# A nanobody against a Paracoccaceae SH3b domain-containing protein

The target was an SH3b domain-containing protein from Paracoccaceae, possibly just one domain of it.

Target sequence: MRPHFAALLALMIATGCSAGSGAVVKGAGPDDLLKLREGPGLDRKIIIGLPDGTRLTRQNCVTTNGKVWCKVFLTDKPGVSGYVSADYLAHR

Starting nanobody: QVQLQESGGGLVQPGGSLRLSCAASGSTIKDYWMGWYRQPPGKQREWVATIFFLDFTLYADSVKGRFAISRDNAKNTVYLQMNDLKPEDTAVYYCNARNEDHRSWGQGTQVTVSS

Numbering is sequential along each chain, with no antibody scheme applied. All structures and binding outcomes here were computed, and none was measured.

The starting design used both CDRs and framework. Its Trp33 and Phe52 lay against the target strand carrying Ile48, while its Phe56 and Leu58 covered the patch around target Leu74. Arg98, in CDR3, reached the target's acidic loop at Asp31 and Asp32. Framework side chains rested on target Pro30, Pro51 and Gly53, and formed salt bridges with target Arg55, Asp76 and Arg92.

Each mutant was made from, and compared with, the best design so far, called the parent.

## The hydrophobic face and its edge

Against the parent, tyrosine in place of Trp33 with glutamate in place of Leu58 likely lost heavily on binding. No reliable pose emerged. Trp33 had covered target Leu33, Ile48 and Gly49, and Leu58 had met target Leu74, so a smaller ring or a charge on nonpolar surface could have been responsible.

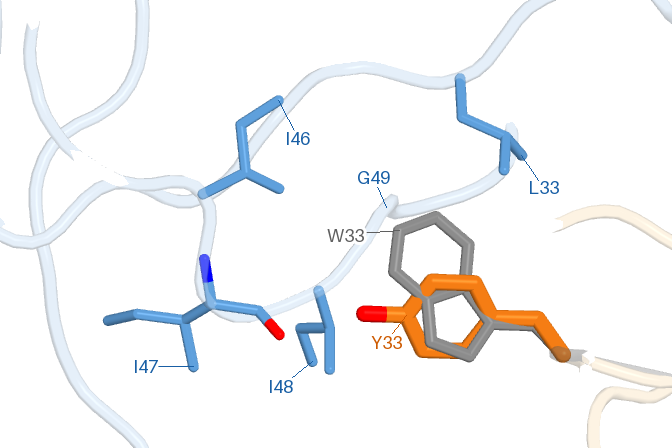
Tyrosine in place of Trp33, laid onto the parent's pose near target Leu33, Ile48 and Gly49, with the old side chain gray, the new one orange and target residues blue. Here and below, any dashes link polar atoms that lie close in one sampled model; only those that persist from model to model count as bonds in the text.

With asparagine in place of Trp33 and histidine in place of Phe52, the binder was predicted to fall far short of the parent. It could not be placed with confidence. Both original rings had touched target Ile48, which smaller, more polar groups would probably cover poorly.

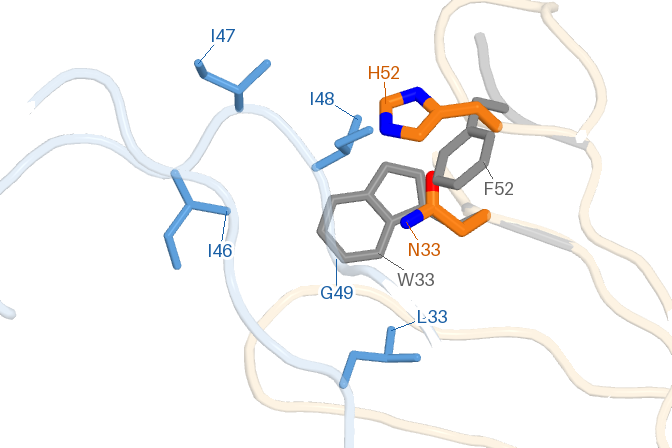
Asparagine in place of Trp33 and histidine in place of Phe52, laid onto the parent's pose near target Ile48 and Gly49.

For methionine in place of Phe52 and valine in place of Phe56, predicted binding was sharply down. The pose became uncertain. The rings had lain against target Ile48 and against target Leu74, Lys77 and Val80, respectively. Both replacements were nonpolar, suggesting that size or shape also mattered.

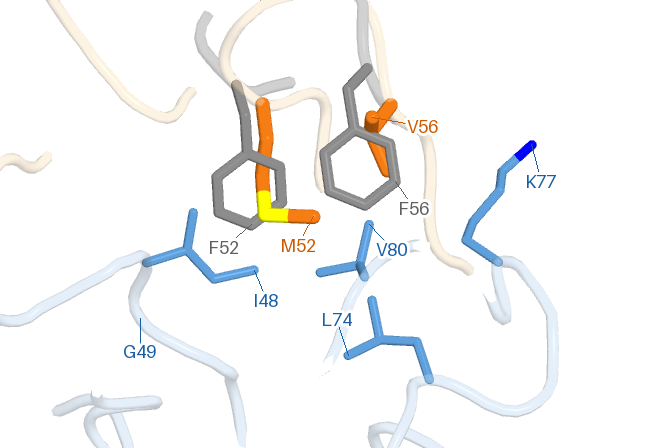
Methionine in place of Phe52 and valine in place of Phe56, with target Ile48, Leu74, Lys77 and Val80.

The outcome of phenylalanine in place of Leu58 and tyrosine in place of Arg98 was a large loss in modelled engagement. No dependable pose remained. Arg98 had hydrogen-bonded to the backbone of target Asp31, paired with Asp32 and touched Leu33. Losing its charge, or crowding target Leu74 with the new phenylalanine, might explain the result.

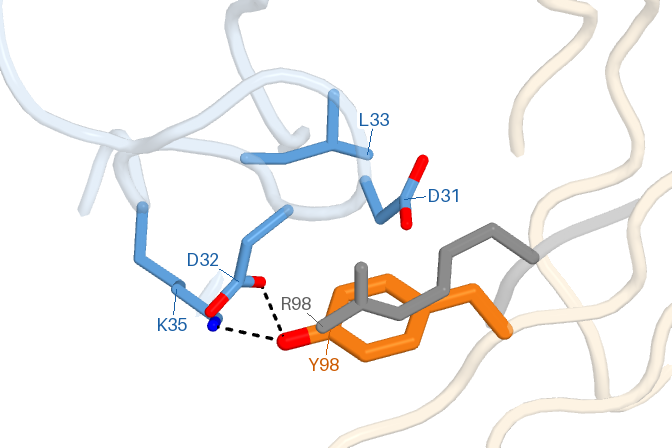
Tyrosine in place of Arg98, with target Asp31, Asp32, Leu33 and Lys35.

Phenylalanine in place of Trp33, on its own, likely bound far more weakly than the parent. Again there was no settled pose. An aromatic ring was apparently not enough, and spanning target Leu33, Ile48 and Gly49 may require tryptophan's broader surface.

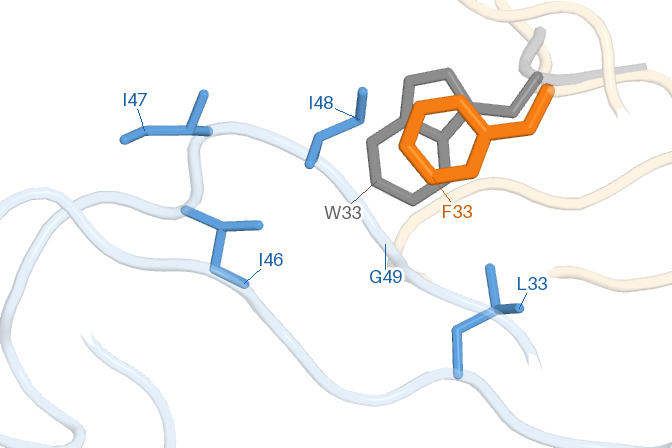
Phenylalanine in place of Trp33, with target Leu33, Ile48 and Gly49.

## CDR3 and the acidic loop

Given serine in place of His102 and lysine in place of Arg103, the binder was predicted to outperform the parent. Position 102 had no lasting target contact before or after. Arg103 had only grazed target Asp31, whereas Lys103 hydrogen-bonded to its backbone. That bond may have helped, but the replacements were not separated. This mutant became the parent.

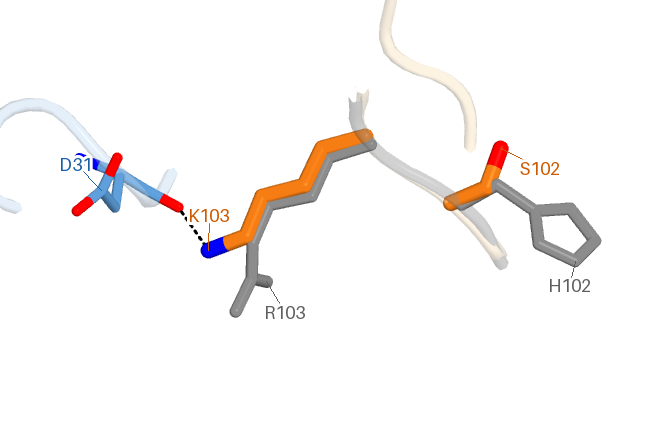
Serine in place of His102 and lysine in place of Arg103, with target Asp31.

With leucine in place of both Phe56 and Arg98, expected binding was far down. Leu56 kept target Lys77 and Val80 but traded Leu74 for Ile48, and binder Phe52 gained contact with target Gly49. Leu98 still touched target Leu33 but lost the hydrogen bond to Asp31 and the salt bridge to Asp32, plausibly the greater cost.

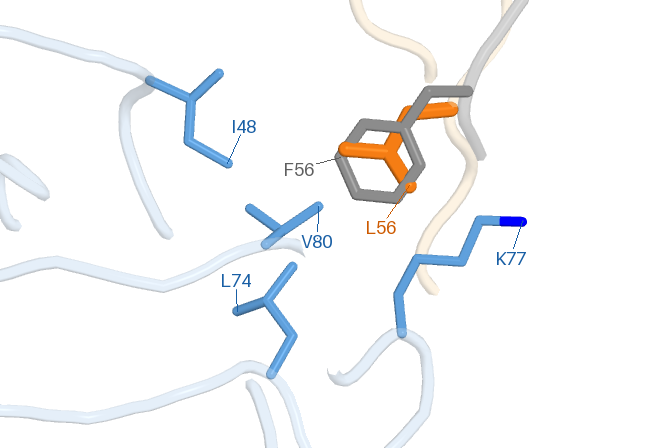
Leucine in place of Phe56, with target Ile48, Leu74, Lys77 and Val80.

Glycine in place of Arg98 brought a large loss in predicted engagement. Gly98 held no steady contact with the target. Binder Arg45 gained a salt bridge to target Asp31, and binder Lys103 settled against target Asp31 and Asp32, but these evidently did not compensate. This isolated Arg98 as important.

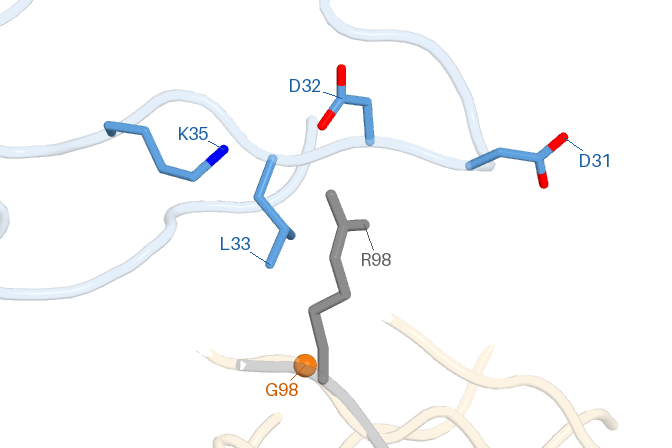
Glycine in place of Arg98, with target Asp31, Asp32, Leu33 and Lys35.

## CDR2 along the target strand

Against the parent, tyrosine in place of Phe52 likely won on binding. The ring stayed on target Ile48 and added a hydrogen bond to the backbone of Gly49, while binder Phe56 also reached target Ile48. The hydroxyl probably satisfied an exposed backbone group without sacrificing packing. Tyr52 was carried forward.

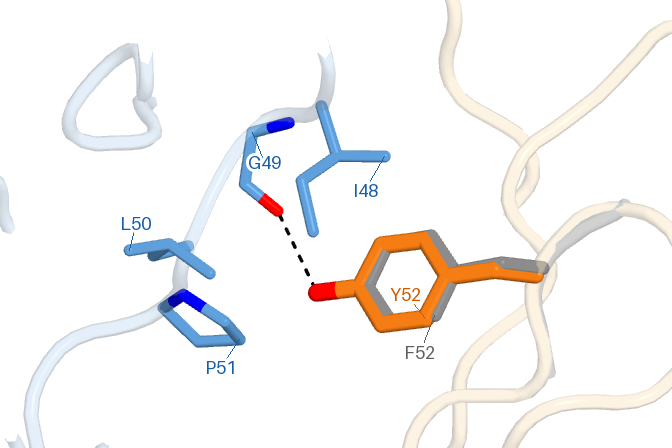
Tyrosine in place of Phe52, with target Ile48, Gly49, Leu50 and Pro51.

A mutant with glutamate in place of Tyr52 and phenylalanine in place of Leu58 was predicted to underperform the parent badly. It had no trustworthy pose. Glutamate put a charge where a ring had covered target Ile48, and phenylalanine again added bulk near target Leu74. Either could have done the damage.

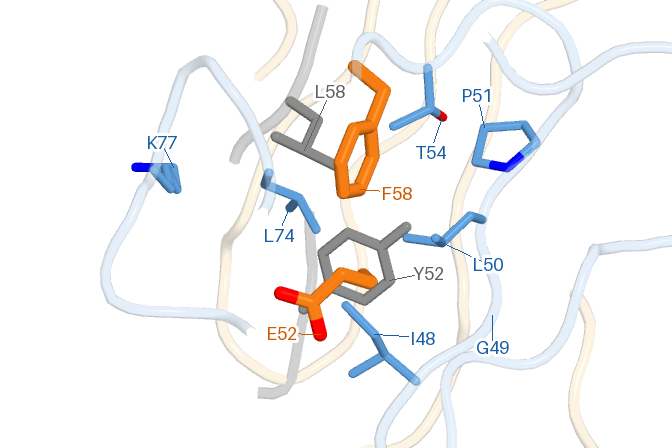
Glutamate in place of Tyr52 and phenylalanine in place of Leu58, with target Ile48, Gly49 and Leu74.

For proline in place of Phe53 and leucine in place of Phe56, predicted binding was up. Position 53 made no stable target contact in either form, and Leu56 kept target Lys77 and Val80 while giving up Ile48 and Leu74. The contacts did not explain the gain. Proline may have stiffened CDR2, but it was never tested alone. Both replacements passed into the new parent.

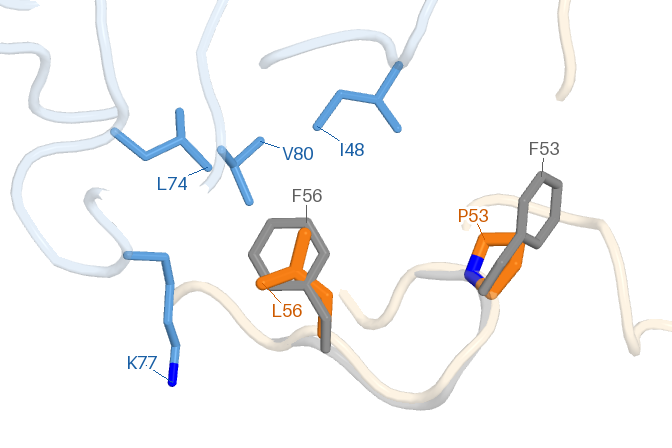
Proline in place of Phe53 and leucine in place of Phe56, with target Ile48, Leu74, Lys77 and Val80.

The result of serine in place of Tyr52 and isoleucine in place of Leu58 was a steep drop in computed engagement. The pose was unresolved. Serine kept a hydroxyl but probably lacked the reach for target Gly49 and the surface for Ile48. Isoleucine's earlier branch may also have fitted target Leu74 poorly.

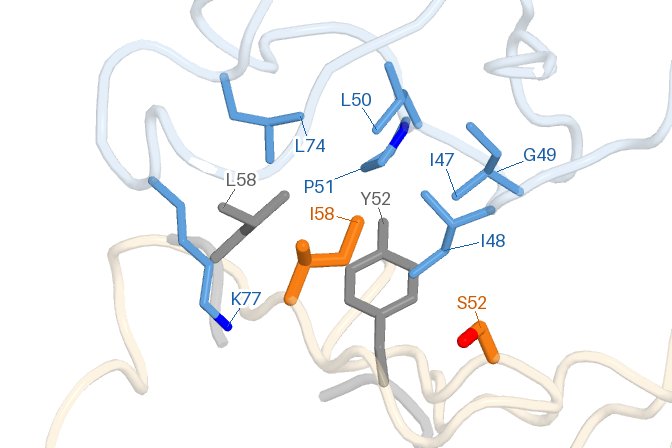
Serine in place of Tyr52 and isoleucine in place of Leu58, with target Ile48, Gly49 and Leu74.

## The CDR3 and CDR2 contacts together

Arginine in place of Lys103 likely tied with the parent on binding. It made the same hydrogen bond to the backbone of target Asp31, so either long, basic side chain appeared to serve, and the earlier gain could not simply be credited to lysine. The parent kept Lys103.

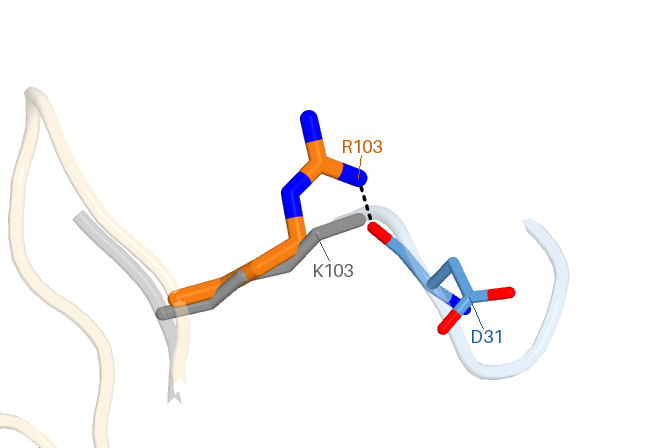
Arginine in place of Lys103, with target Asp31.

With leucine in place of Tyr52 and valine in place of Arg98, the binder was expected to perform far below the parent. No convincing pose was found. Neither side chain could supply the former hydrogen bonds to the backbone of target Gly49 and Asp31, and both offered less surface for packing.

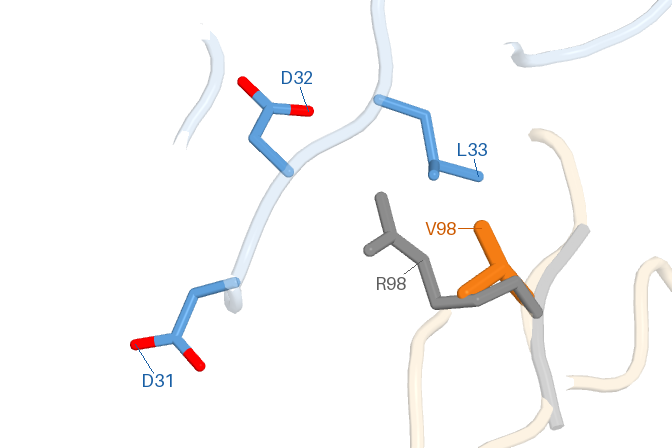
Valine in place of Arg98, with target Asp31, Asp32 and Leu33.

For serine in place of Leu58, modelled binding was down by a wide margin. Leucine had rested on target Leu74, whereas serine only brushed target Thr54. This lone replacement suggested that the nonpolar contact with Leu74 was a major support.

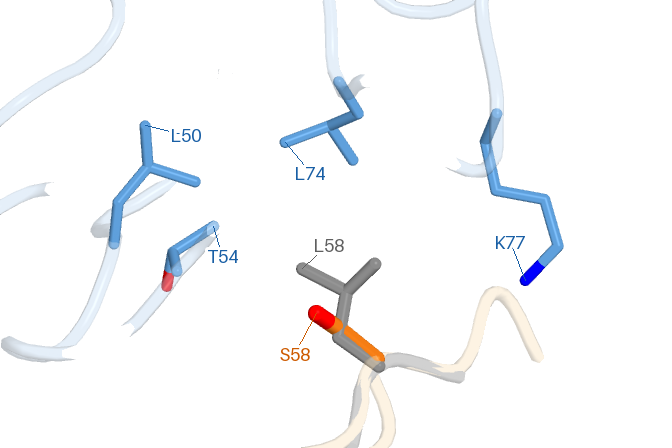
Serine in place of Leu58, with target Leu50, Thr54, Leu74 and Lys77.

Isoleucine in place of both Tyr52 and Leu56 produced a large predicted loss of engagement. Ile52 kept target Ile48 but lost the bond to Gly49, and Ile56 kept target Lys77 but lost Val80. Binder Trp105 also lost its hydrogen bond to target Asp31, hinting at a shift across the interface.

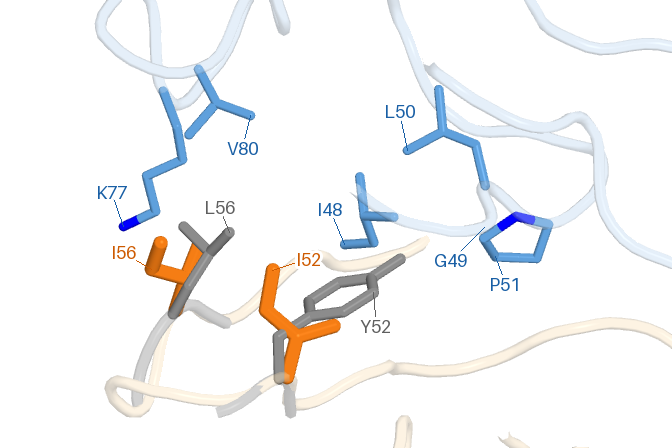
Isoleucine in place of Tyr52 and Leu56, with target Ile48, Gly49, Lys77 and Val80.

Against the parent, leucine in place of Tyr52 with serine in place of Leu56 likely lost by a long way on binding. Its placement was uncertain. Leucine could not bond to target Gly49, and serine was probably too small and polar to cover target Val80 and the hydrocarbon stem of Lys77.

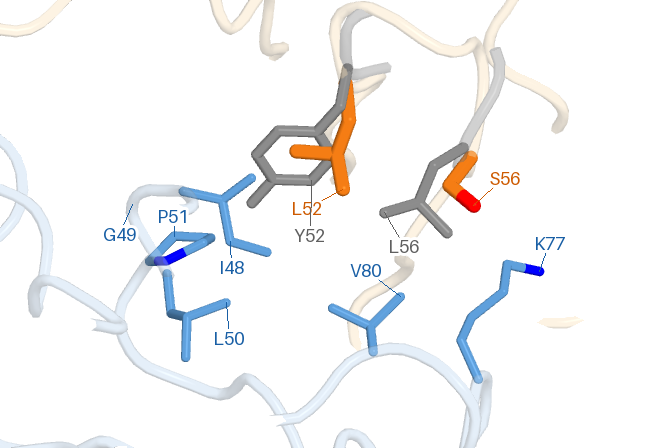
Leucine in place of Tyr52 and serine in place of Leu56, with target Ile48, Gly49, Lys77 and Val80.

With phenylalanine in place of Tyr52 and tryptophan in place of Arg98, the binder was predicted to underperform the parent. Phe52 stayed on target Ile48, and Trp98 lay against target Asp31, Asp32 and Leu33, but both positions lost their hydrogen bonds to the target backbone. The retained packing may explain why this loss was milder than the others.

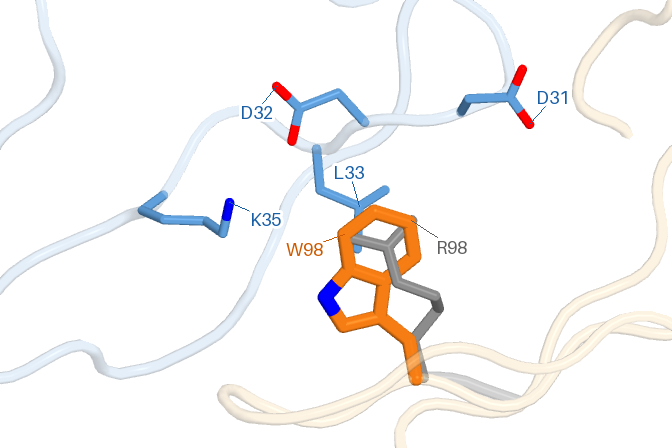
Tryptophan in place of Arg98, with target Asp31, Asp32, Leu33 and Lys35.

## What the target wants

The best design carried Tyr52, Pro53, Leu56, Ser102 and Lys103. It had a confidently modelled interface and was predicted to bind far better than the starting nanobody.

Final nanobody: QVQLQESGGGLVQPGGSLRLSCAASGSTIKDYWMGWYRQPPGKQREWVATIYPLDLTLYADSVKGRFAISRDNAKNTVYLQMNDLKPEDTAVYYCNARNEDSKSWGQGTQVTVSS

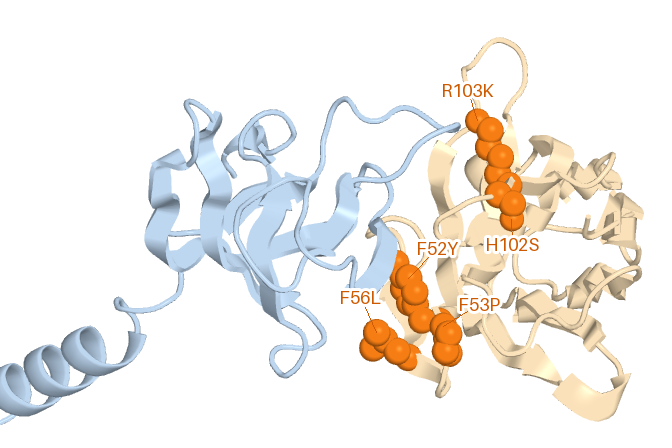
The final complex, with the target pale blue, the binder pale orange and the side chains that differ from the start as orange spheres.

The predictions favored large rings along the target's Ile48 strand: tryptophan at binder position 33, and tyrosine at 52, where it both packed and bonded to the backbone of target Gly49. They favored leucine at 58 against target Leu74. At 56, phenylalanine or leucine covered target Lys77 and Val80, with leucine favored in combination with Pro53.

At the acidic loop, they favored arginine at binder position 98 and either lysine or arginine at 103, both bonding to the backbone of target Asp31. Arg98 no longer paired with target Asp32 in the final model, so its reach and hydrogen bonding may matter more than that salt bridge. The framework contacts, including Trp47 on target Pro51 and Trp105 with target Asp31, were present in the final design but were never varied.

The predictions argued most directly against shrinking binder Trp33, removing the Arg98 side chain or making position 58 small and polar. Nonaromatic residues at 52 appeared only in mutants with much weaker predicted binding, though always alongside another replacement.